# Side-chain preferences of a minibinder against Intracellular protease 1

The starting design is a 69-residue minibinder that lays its first helix against Intracellular protease 1, with support from its third helix. All structures and binding effects described here come from computational prediction rather than experiment.

Target sequence: MKVLFLSADGFEDVELIYPLHRIKEEGHEVYIASFERGRITGKHGYSVEVQLSFDEVDPDEFDALVLPGGKAPEIVRLNEKAIEITRKMFEAGKPVASICHGPQILISAGVLRGRKGTSTITIRDDVRNAGAEWVNEEVVVDGNWVSSRHPGDLHAWMREFVKLLR

Starting binder sequence: RQRMTLEDAFLLLQGVLAYNAMQYSPEFLRRFRAEYEAALERAAAESEDGIILIDEDDVEDALREAAAR

Predicted complex (target, then binder):
């Protein structure tokens, strides 16, 4: 499968880097999209290579979506193409993994009404106001949506997400 | 700062510690967690309605101060 990450500078390092390698371990292709090709740097100083700008992404060419947290979602959610990619992939029923602040992008895409998931507690009200049921679990699986709260949940998050990539 | 219950304050603390798990030793974080949880319990007990005023910056500041000792 081809798995797309949407992120930017300020990502929570392990919330991007761990799933990146965990998904590659399962034999899938991983691609990071951001505002431009090149490198982005996380909150804790790790850098990763970006293969695509948001404008270069055709969502139909990707099978699944990963939305890491940190400060990056606050900026990614302002980009109309990133929001369109997210909306199209989520509405098509493709697997979507979000963690921590990552649901901010889903909120802006307007796809959470009637859904069930989790996030970092600091955006619980935002998730609820977007029409989702927020629950305090290390991982929540709601159809195509797999969500977790913070780095303490990484193991559960990817355990459930990779099941959807078969 | 946000107004929250003791239970929610524990979740906030857990998140901040998870964000910083790579920057501090596990032993330090366990000791910090125990001390900070005790302080939160005292704050909730001293509060008229059991509500705590806290945000992530308060916890991160306390974490940095404890590490500098």
């Amino acid at each position: 499968m081809k798995v797309l990450f949407l992120s930017a500078d300020g990502f929570e390092d392990v919330e991007l880097i761990y799933p990146l390698h965990r998904i590659k371990e399962e034999g899938h292709e991983v691609y990071i999209a951001s505002f431009e090709r090149g490198r982005i740097t996380g909150k804790h100083g790790y850098s990763v290579e970006v293969q695509l700008s948001f404008d270069e992404v055709d969502p139909d060419e990707f099978d699944a979506l990963v939305l890491p947290g940190g400060k990056a979602p606050e900026i990614v959610r302002l980009n109309e193409k990133a929001i369109e990619i997210t909306r199209k992939m989520f509405e098509a029923g493709k697997p979507v993994a979000s963690i921590c602040h990552g649901p901010q992008i889903l909120i802006s895409a307007g796809v959470l009404r009637g859904r069930k998931g989790t996030s970092t507690i600091t955006i619980r009200d935002d998730v609820r106001n977007a029409g989702a049921e927020w629950v305090n679990e290390e991982v929540v699986v709601d159809g195509n949506w797999v969500s977790s709260r913070h780095p303490g949940d990484l193991h559960a998050w990817m355990r459930e997400f990779v099941k959807l990539l078969r | 700062r946000q107004r929250m219950t003791l239970e929610d304050a524990f979740l906030l603390l857990q998140g901040v510690l998870a964000y910083n798990a790579m920057q501090y030793s596990p032993e330090f974080l366990r000791r910090f967690r125990a001390e900070y949880e005790a302080a939160l319990e005292r704050a909730a007990a001293e509060s008229e309605d059991g509500i705590i005023l806290i945000d992530e910056d308060d916890v991160e500041d306390a974490l940095r101060e404890a590490a500098a000792r």

Along binder helix 1, Asp8 forms a salt bridge with target Arg124, Leu11 and Leu12 rest against target Ile121, and Gln14 and Ala18 meet target His150. Further on, binder Tyr19 reaches toward target Glu12 and Cys100, and binder Gln23 lies against target His44. From helix 3, Glu56 contacts target Thr122. Each round introduces a binder mutation into the parent sequence, the best design up to that point, and is judged against it.

## The central face of helix 1

Round 1 tests Tyr19→Arg, which leaves predicted affinity about the same. Arginine keeps the tyrosine's packing against target Glu12, Cys100 and Pro151 and its backbone hydrogen bond to target His44. It gives up target His150 and a hydrogen bond to Thr120, and brings positive charge near target Lys43. Gains elsewhere may compensate: binder Gln2 and Leu12 reach target Thr122, and binder Glu56 hydrogen-bonds to target Thr120. The parent sequence is retained.

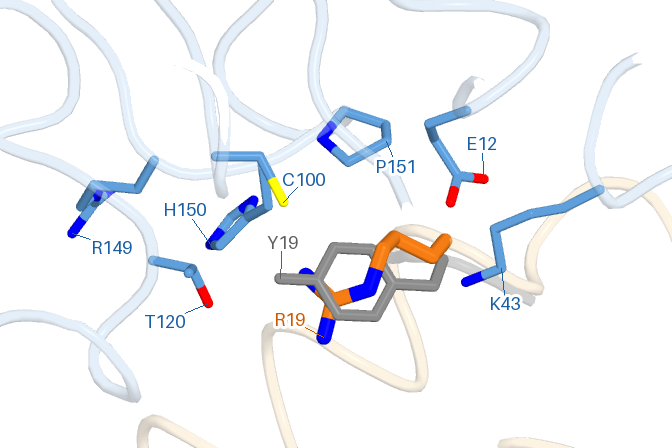
Tyr19→Arg, with the old side chain gray, the new one orange, and target residues including Glu12, Lys43, Cys100 and Pro151 blue. Here and below, any dashes link polar atoms that lie close in one sampled model; a bond that most other predictions lack is treated as absent in the text.

In round 2, Leu12→Trp is expected to reduce affinity sharply and is not kept. Leucine sits against target Ile121, whereas the tryptophan variant cannot be placed reliably on the target. The indole ring may be too bulky for this hydrophobic contact.

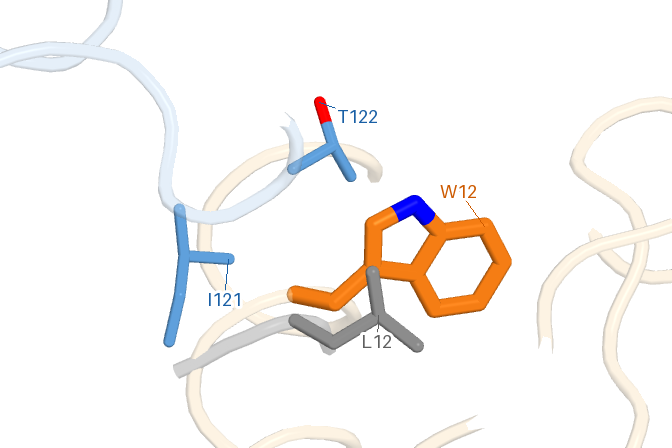
Leu12→Trp beside target Ile121 and Thr122.

Round 3 introduces Ala18→Gly, and the predicted effect is negative. The alanine methyl group nestles against target His150 and Pro151, and without it the binding arrangement becomes uncertain. Lost packing and glycine's weak tendency to form a helix could both contribute. Alanine stays.

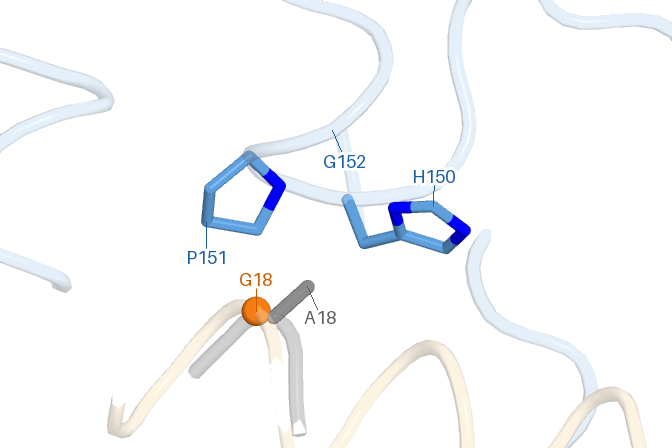
Ala18→Gly with target His150, Pro151 and Gly152.

Leu12→Ile, in round 4, is expected to reduce affinity. Isoleucine matches leucine in size, yet the model no longer settles on a dependable complex, so the fate of the contact with target Ile121 is unknown. Together with the tryptophan result, this suggests that shape matters beyond hydrophobicity, and leucine is retained.

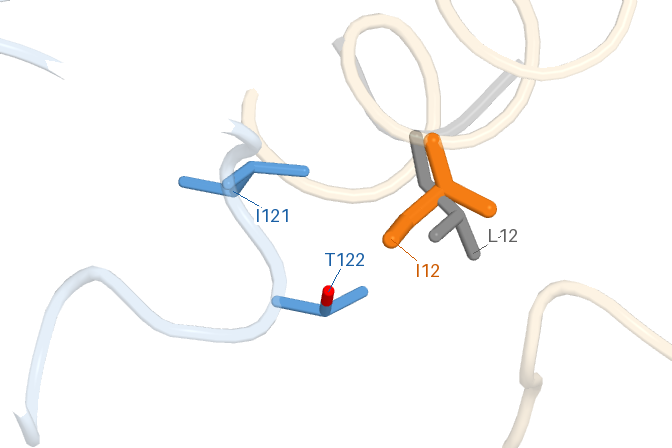
Leu12→Ile next to target Ile121 and Thr122.

For Leu11→Met in round 5, the predicted effect is neutral. Methionine lies against target Ile121 and Asn136 just as leucine does, so a flexible nonpolar chain of similar size appears to serve equally well. The parent sequence is unchanged.

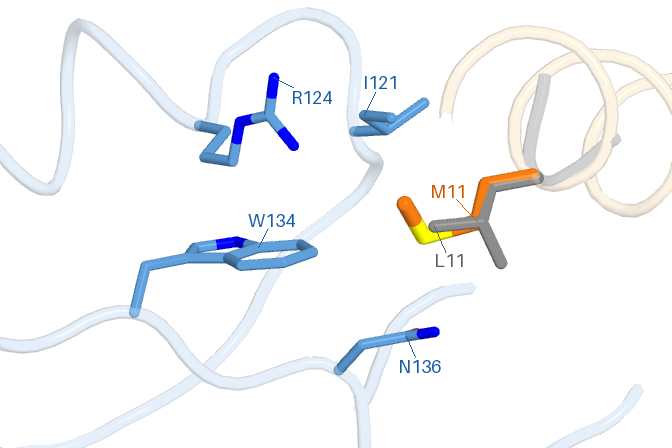
Leu11→Met among target Ile121, Arg124, Trp134 and Asn136.

## The flanks of the interface

Round 6 tests Met4→Phe, which is expected to enhance affinity. Methionine, on the binder's first strand, has no persistent target contact, and phenylalanine only grazes target Ile121, while binder Gln2 comes to rest on target Thr122. The ring might steady the strand, but these modest contacts do not fully explain the result. Phe4 enters the parent sequence.

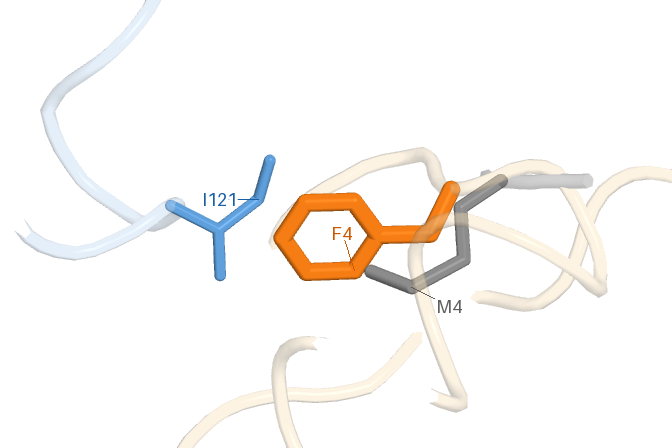
Met4→Phe near target Ile121.

With Gln23→Leu in round 7, the predicted effect is negative. Glutamine, late in helix 1, leans on target His44, whereas leucine finds no lasting partner. A longer side chain with a polar tip probably suits this histidine better, and Gln23 is kept.

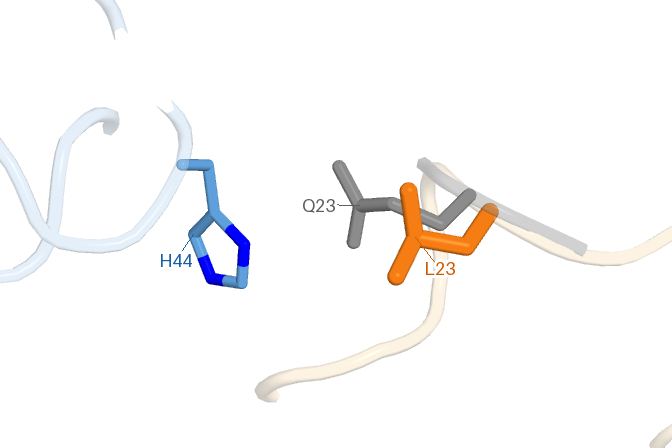
Gln23→Leu alongside target His44.

## The surface around target Glu12 and Pro151

Round 8 brings Tyr19→Ser, and the predicted effect is positive. Serine gives up the ring's broad packing and its hydrogen bond to target Thr120, but forms hydrogen bonds to target Glu12 and His44 while preserving the backbone bond to the latter. Binder Glu60, on helix 3, also gains a salt bridge with target Lys43. A well-placed hydroxyl seems worth more than bulk beside these polar loops. Ser19 is carried forward with Phe4.

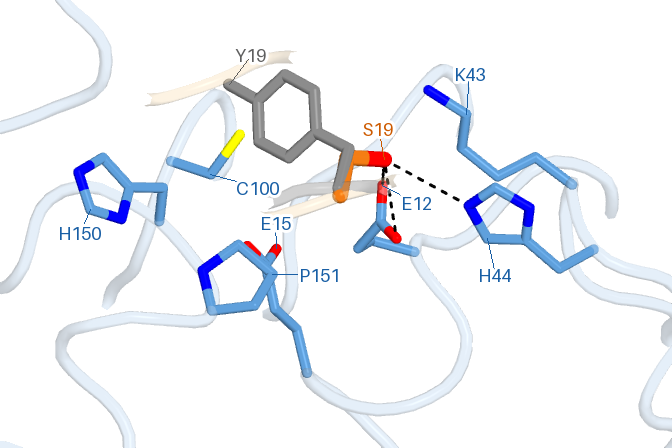
Tyr19→Ser amid target residues including Glu12, Lys43, His44 and Cys100.

Ser19→Thr, in round 9, is expected to reduce affinity greatly and is discarded. Threonine also has a hydroxyl to offer target Glu12 and His44, but the variant has no reliable placement. Its branching close to the backbone may misdirect that hydroxyl or strain the helix.

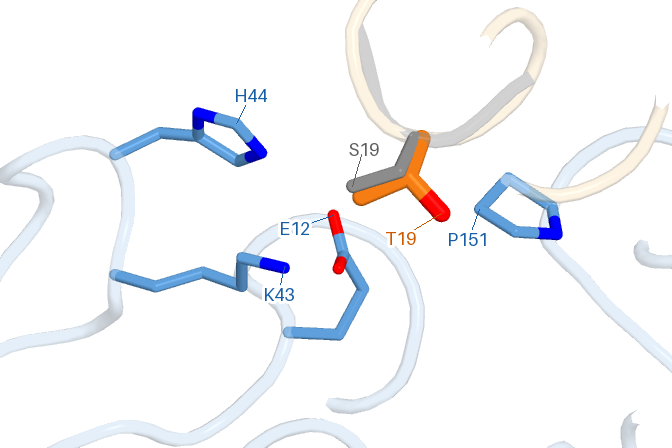
Ser19→Thr overlaid on the parent's pose, with target Glu12, Lys43, His44 and Pro151.

In round 10, Ala18→Tyr makes little difference to predicted affinity. Tyrosine keeps the contacts with target His150 and Pro151 and extends to Gly152. Binder Ser19 gains a hydrogen bond to target Lys43, but binder Leu12 parts from target Ile121. There appears to be room for a ring without any net benefit, so alanine remains.

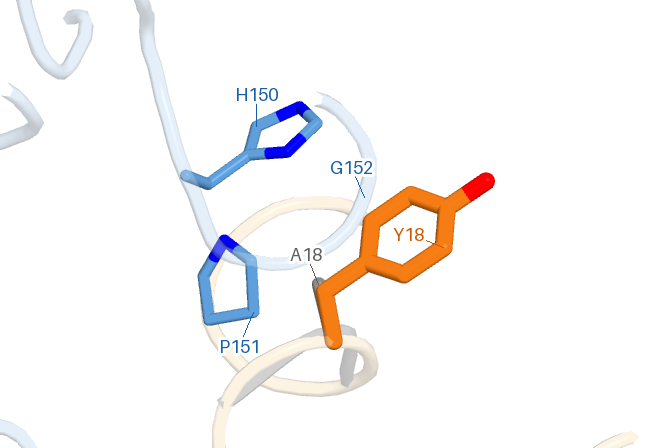
Ala18→Tyr beside target His150, Pro151 and Gly152.

## The target loop bearing Thr120 and Thr122

Round 11 introduces Glu56→Arg, with a strongly negative predicted effect. The glutamate on helix 3 rests against target Thr122, while the arginine variant yields no trustworthy complex. Greater length, positive charge or both could be responsible, and the mutation is dropped.

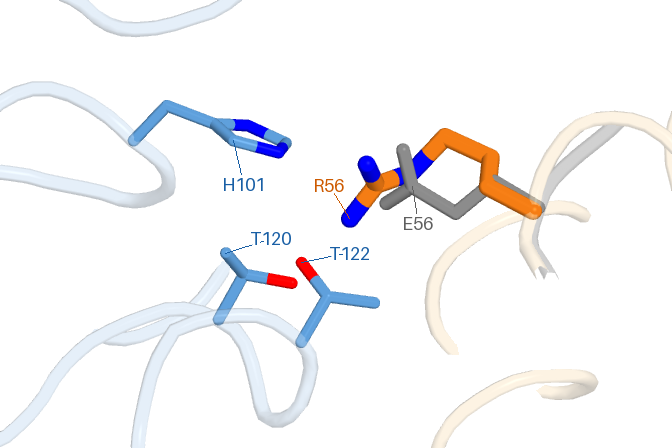
Glu56→Arg superimposed on the parent's pose, with target His101, Thr120 and Thr122.

Gly15→Ser, in round 12, is expected to leave affinity essentially unchanged. Glycine, midway along helix 1, only brushes target His150. Serine makes fuller contact, and binder Ser19 picks up a hydrogen bond to target Lys43. These additions bring no evident advantage, and glycine stays.

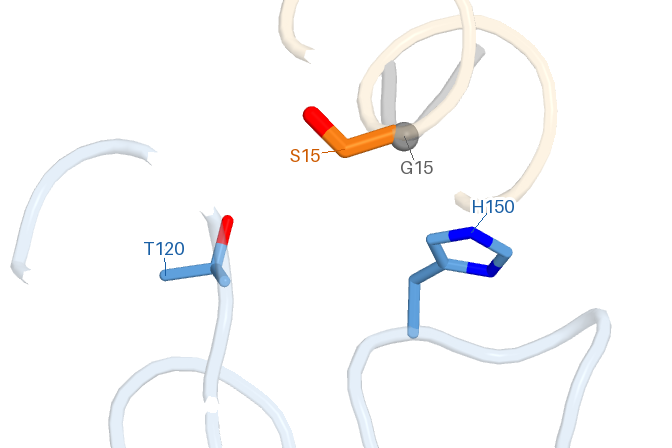
Gly15→Ser near target Thr120 and His150.

Round 13 tests Glu56→Thr, and the predicted effect is neutral. The shorter threonine retains only a glancing contact with target Thr122. Neither negative charge nor close packing therefore seems essential here, which suggests that the arginine result reflects what arginine adds. The parent sequence keeps Glu56.

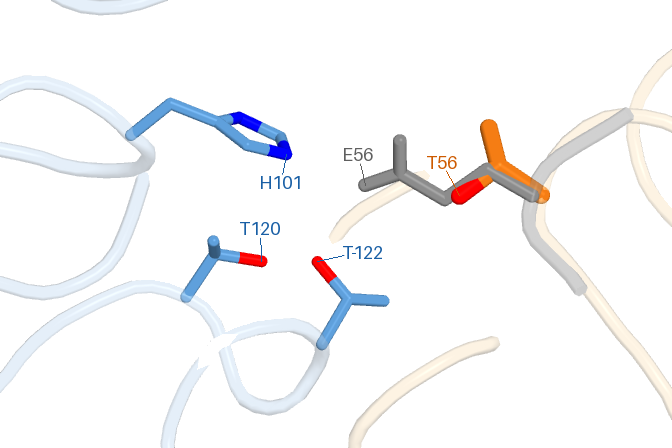
Glu56→Thr with target His101, Thr120 and Thr122.

## The contacts with target His44 and His150

In round 14, Gln23→His is expected to reduce affinity substantially. Glutamine's contact with target His44 gives way to a complex too uncertain to interpret. Since neither leucine nor a polar ring substitutes for it, the flexible amide side chain itself may matter, and it is retained.

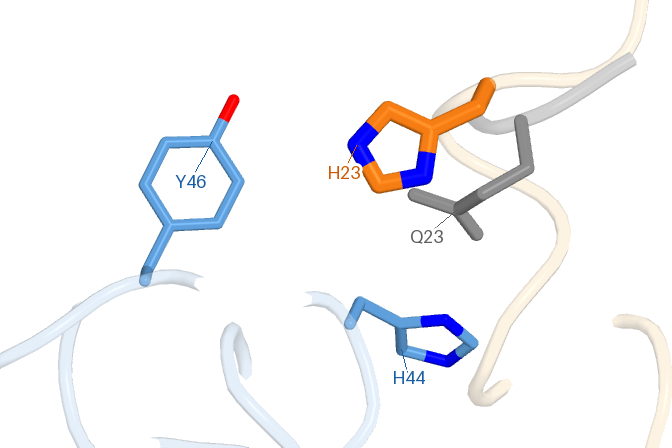
Gln23→His laid over the parent's pose, with target His44 and Tyr46.

For Ser19→Leu in round 15, the predicted effect is strongly negative. Leucine presses against target Glu12 and Pro151 and keeps the backbone bond to target His44, but serine's side-chain hydrogen bonds vanish. Binder Ala18 also loses target Pro151, and binder Glu56 loses target Thr122. Covering a carboxylate with a wholly nonpolar side chain is probably costly, whereas tyrosine and arginine at least carry polar groups. Serine stays.

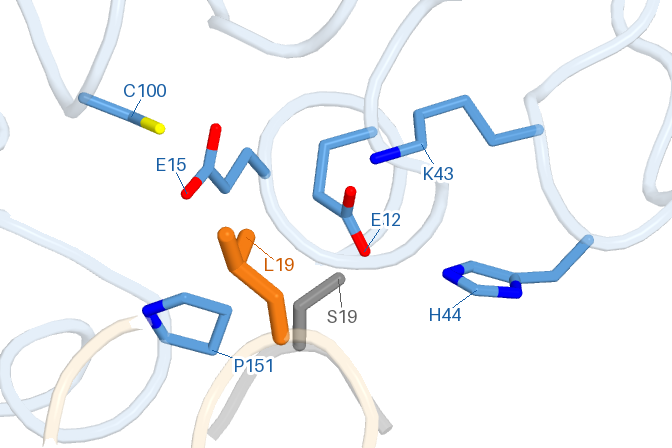
Ser19→Leu among target residues including Glu12, Lys43, His44 and Pro151.

Round 16 brings Gln14→Ser, which is expected to reduce affinity markedly and is not adopted. In the current parent, glutamine only skims target His150, as does serine. However, the binder shifts: its Leu11, Leu12 and Ala18 lose contact with target Asn136, Ile121 and His150, respectively. A longer side chain may help seat the helix, although the local contacts do not show how.

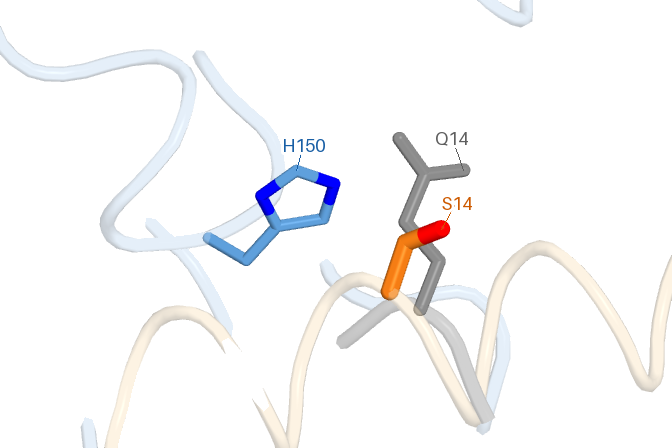
Gln14→Ser next to target His150.

Gln14→Glu, in round 17, is expected to enhance affinity. Where glutamine makes only marginal contact, glutamate lies against target His150, hydrogen-bonds to it and forms a salt bridge with target Arg149. Binder Ser19 also gains a hydrogen bond to target Lys43. Glutamate preserves glutamine's reach while adding a complementary charge, which probably explains the gain. Glu14 joins the parent sequence.

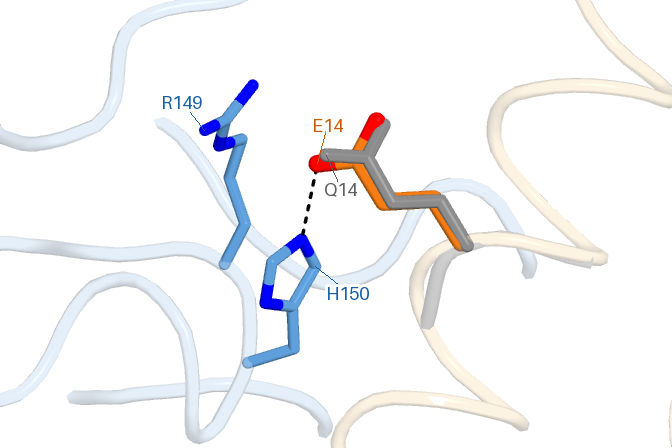
Gln14→Glu with target Arg149 and His150.

Round 18 tests Asn20→His, with no appreciable change in predicted affinity. Asparagine, on helix 1, scarcely reaches target His44, whereas histidine settles against it. The closer contact apparently adds little, and asparagine is kept.

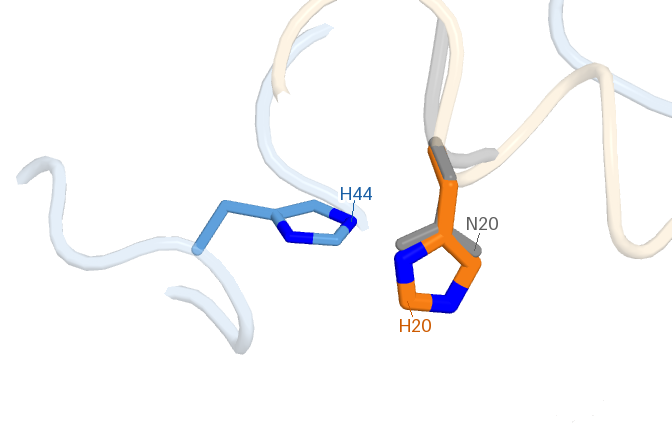
Asn20→His beside target His44.

## The complete interface

The best design overall carries Met4→Phe/Gln14→Glu/Tyr19→Ser, which together are expected to enhance affinity greatly over the start. Its interface is modelled with confidence.

Final binder sequence: RQRFTLEDAFLLLEGVLASNAMQYSPEFLRRFRAEYEAALERAAAESEDGIILIDEDDVEDALREAAAR

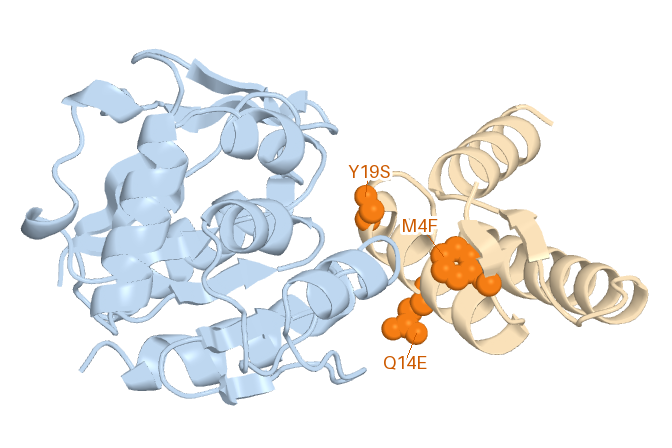
The whole final complex, with the target pale blue, the binder pale orange and the side chains of Met4→Phe/Gln14→Glu/Tyr19→Ser as orange spheres.

The predictions favor a helix that combines compact hydrophobic packing with precisely placed polar groups. On the binder, position 14 is best served by glutamate, facing target Arg149 and His150, and position 19 by serine, hydrogen-bonded to target Glu12, Lys43 and His44. Near target Ile121, the preferred binder residues are leucine at 12, leucine or methionine at 11, and phenylalanine at 4. Alanine suffices at binder position 18, against target His150 and Pro151, and glutamine is favored at 23. Salt bridges from binder Asp8 and Glu60 to target Arg124 and Lys43, and a hydrogen bond from binder Gln2 to the backbone of target Thr122, also support the modelled interface, though no mutation tests them directly.

Extra contact at binder positions 15, 18 or 20 brings no predicted gain by itself. The substitutions to avoid, according to the predictions, are tryptophan or isoleucine at 12, serine at 14, glycine at 18, threonine or leucine at 19, leucine or histidine at 23, and arginine at 56.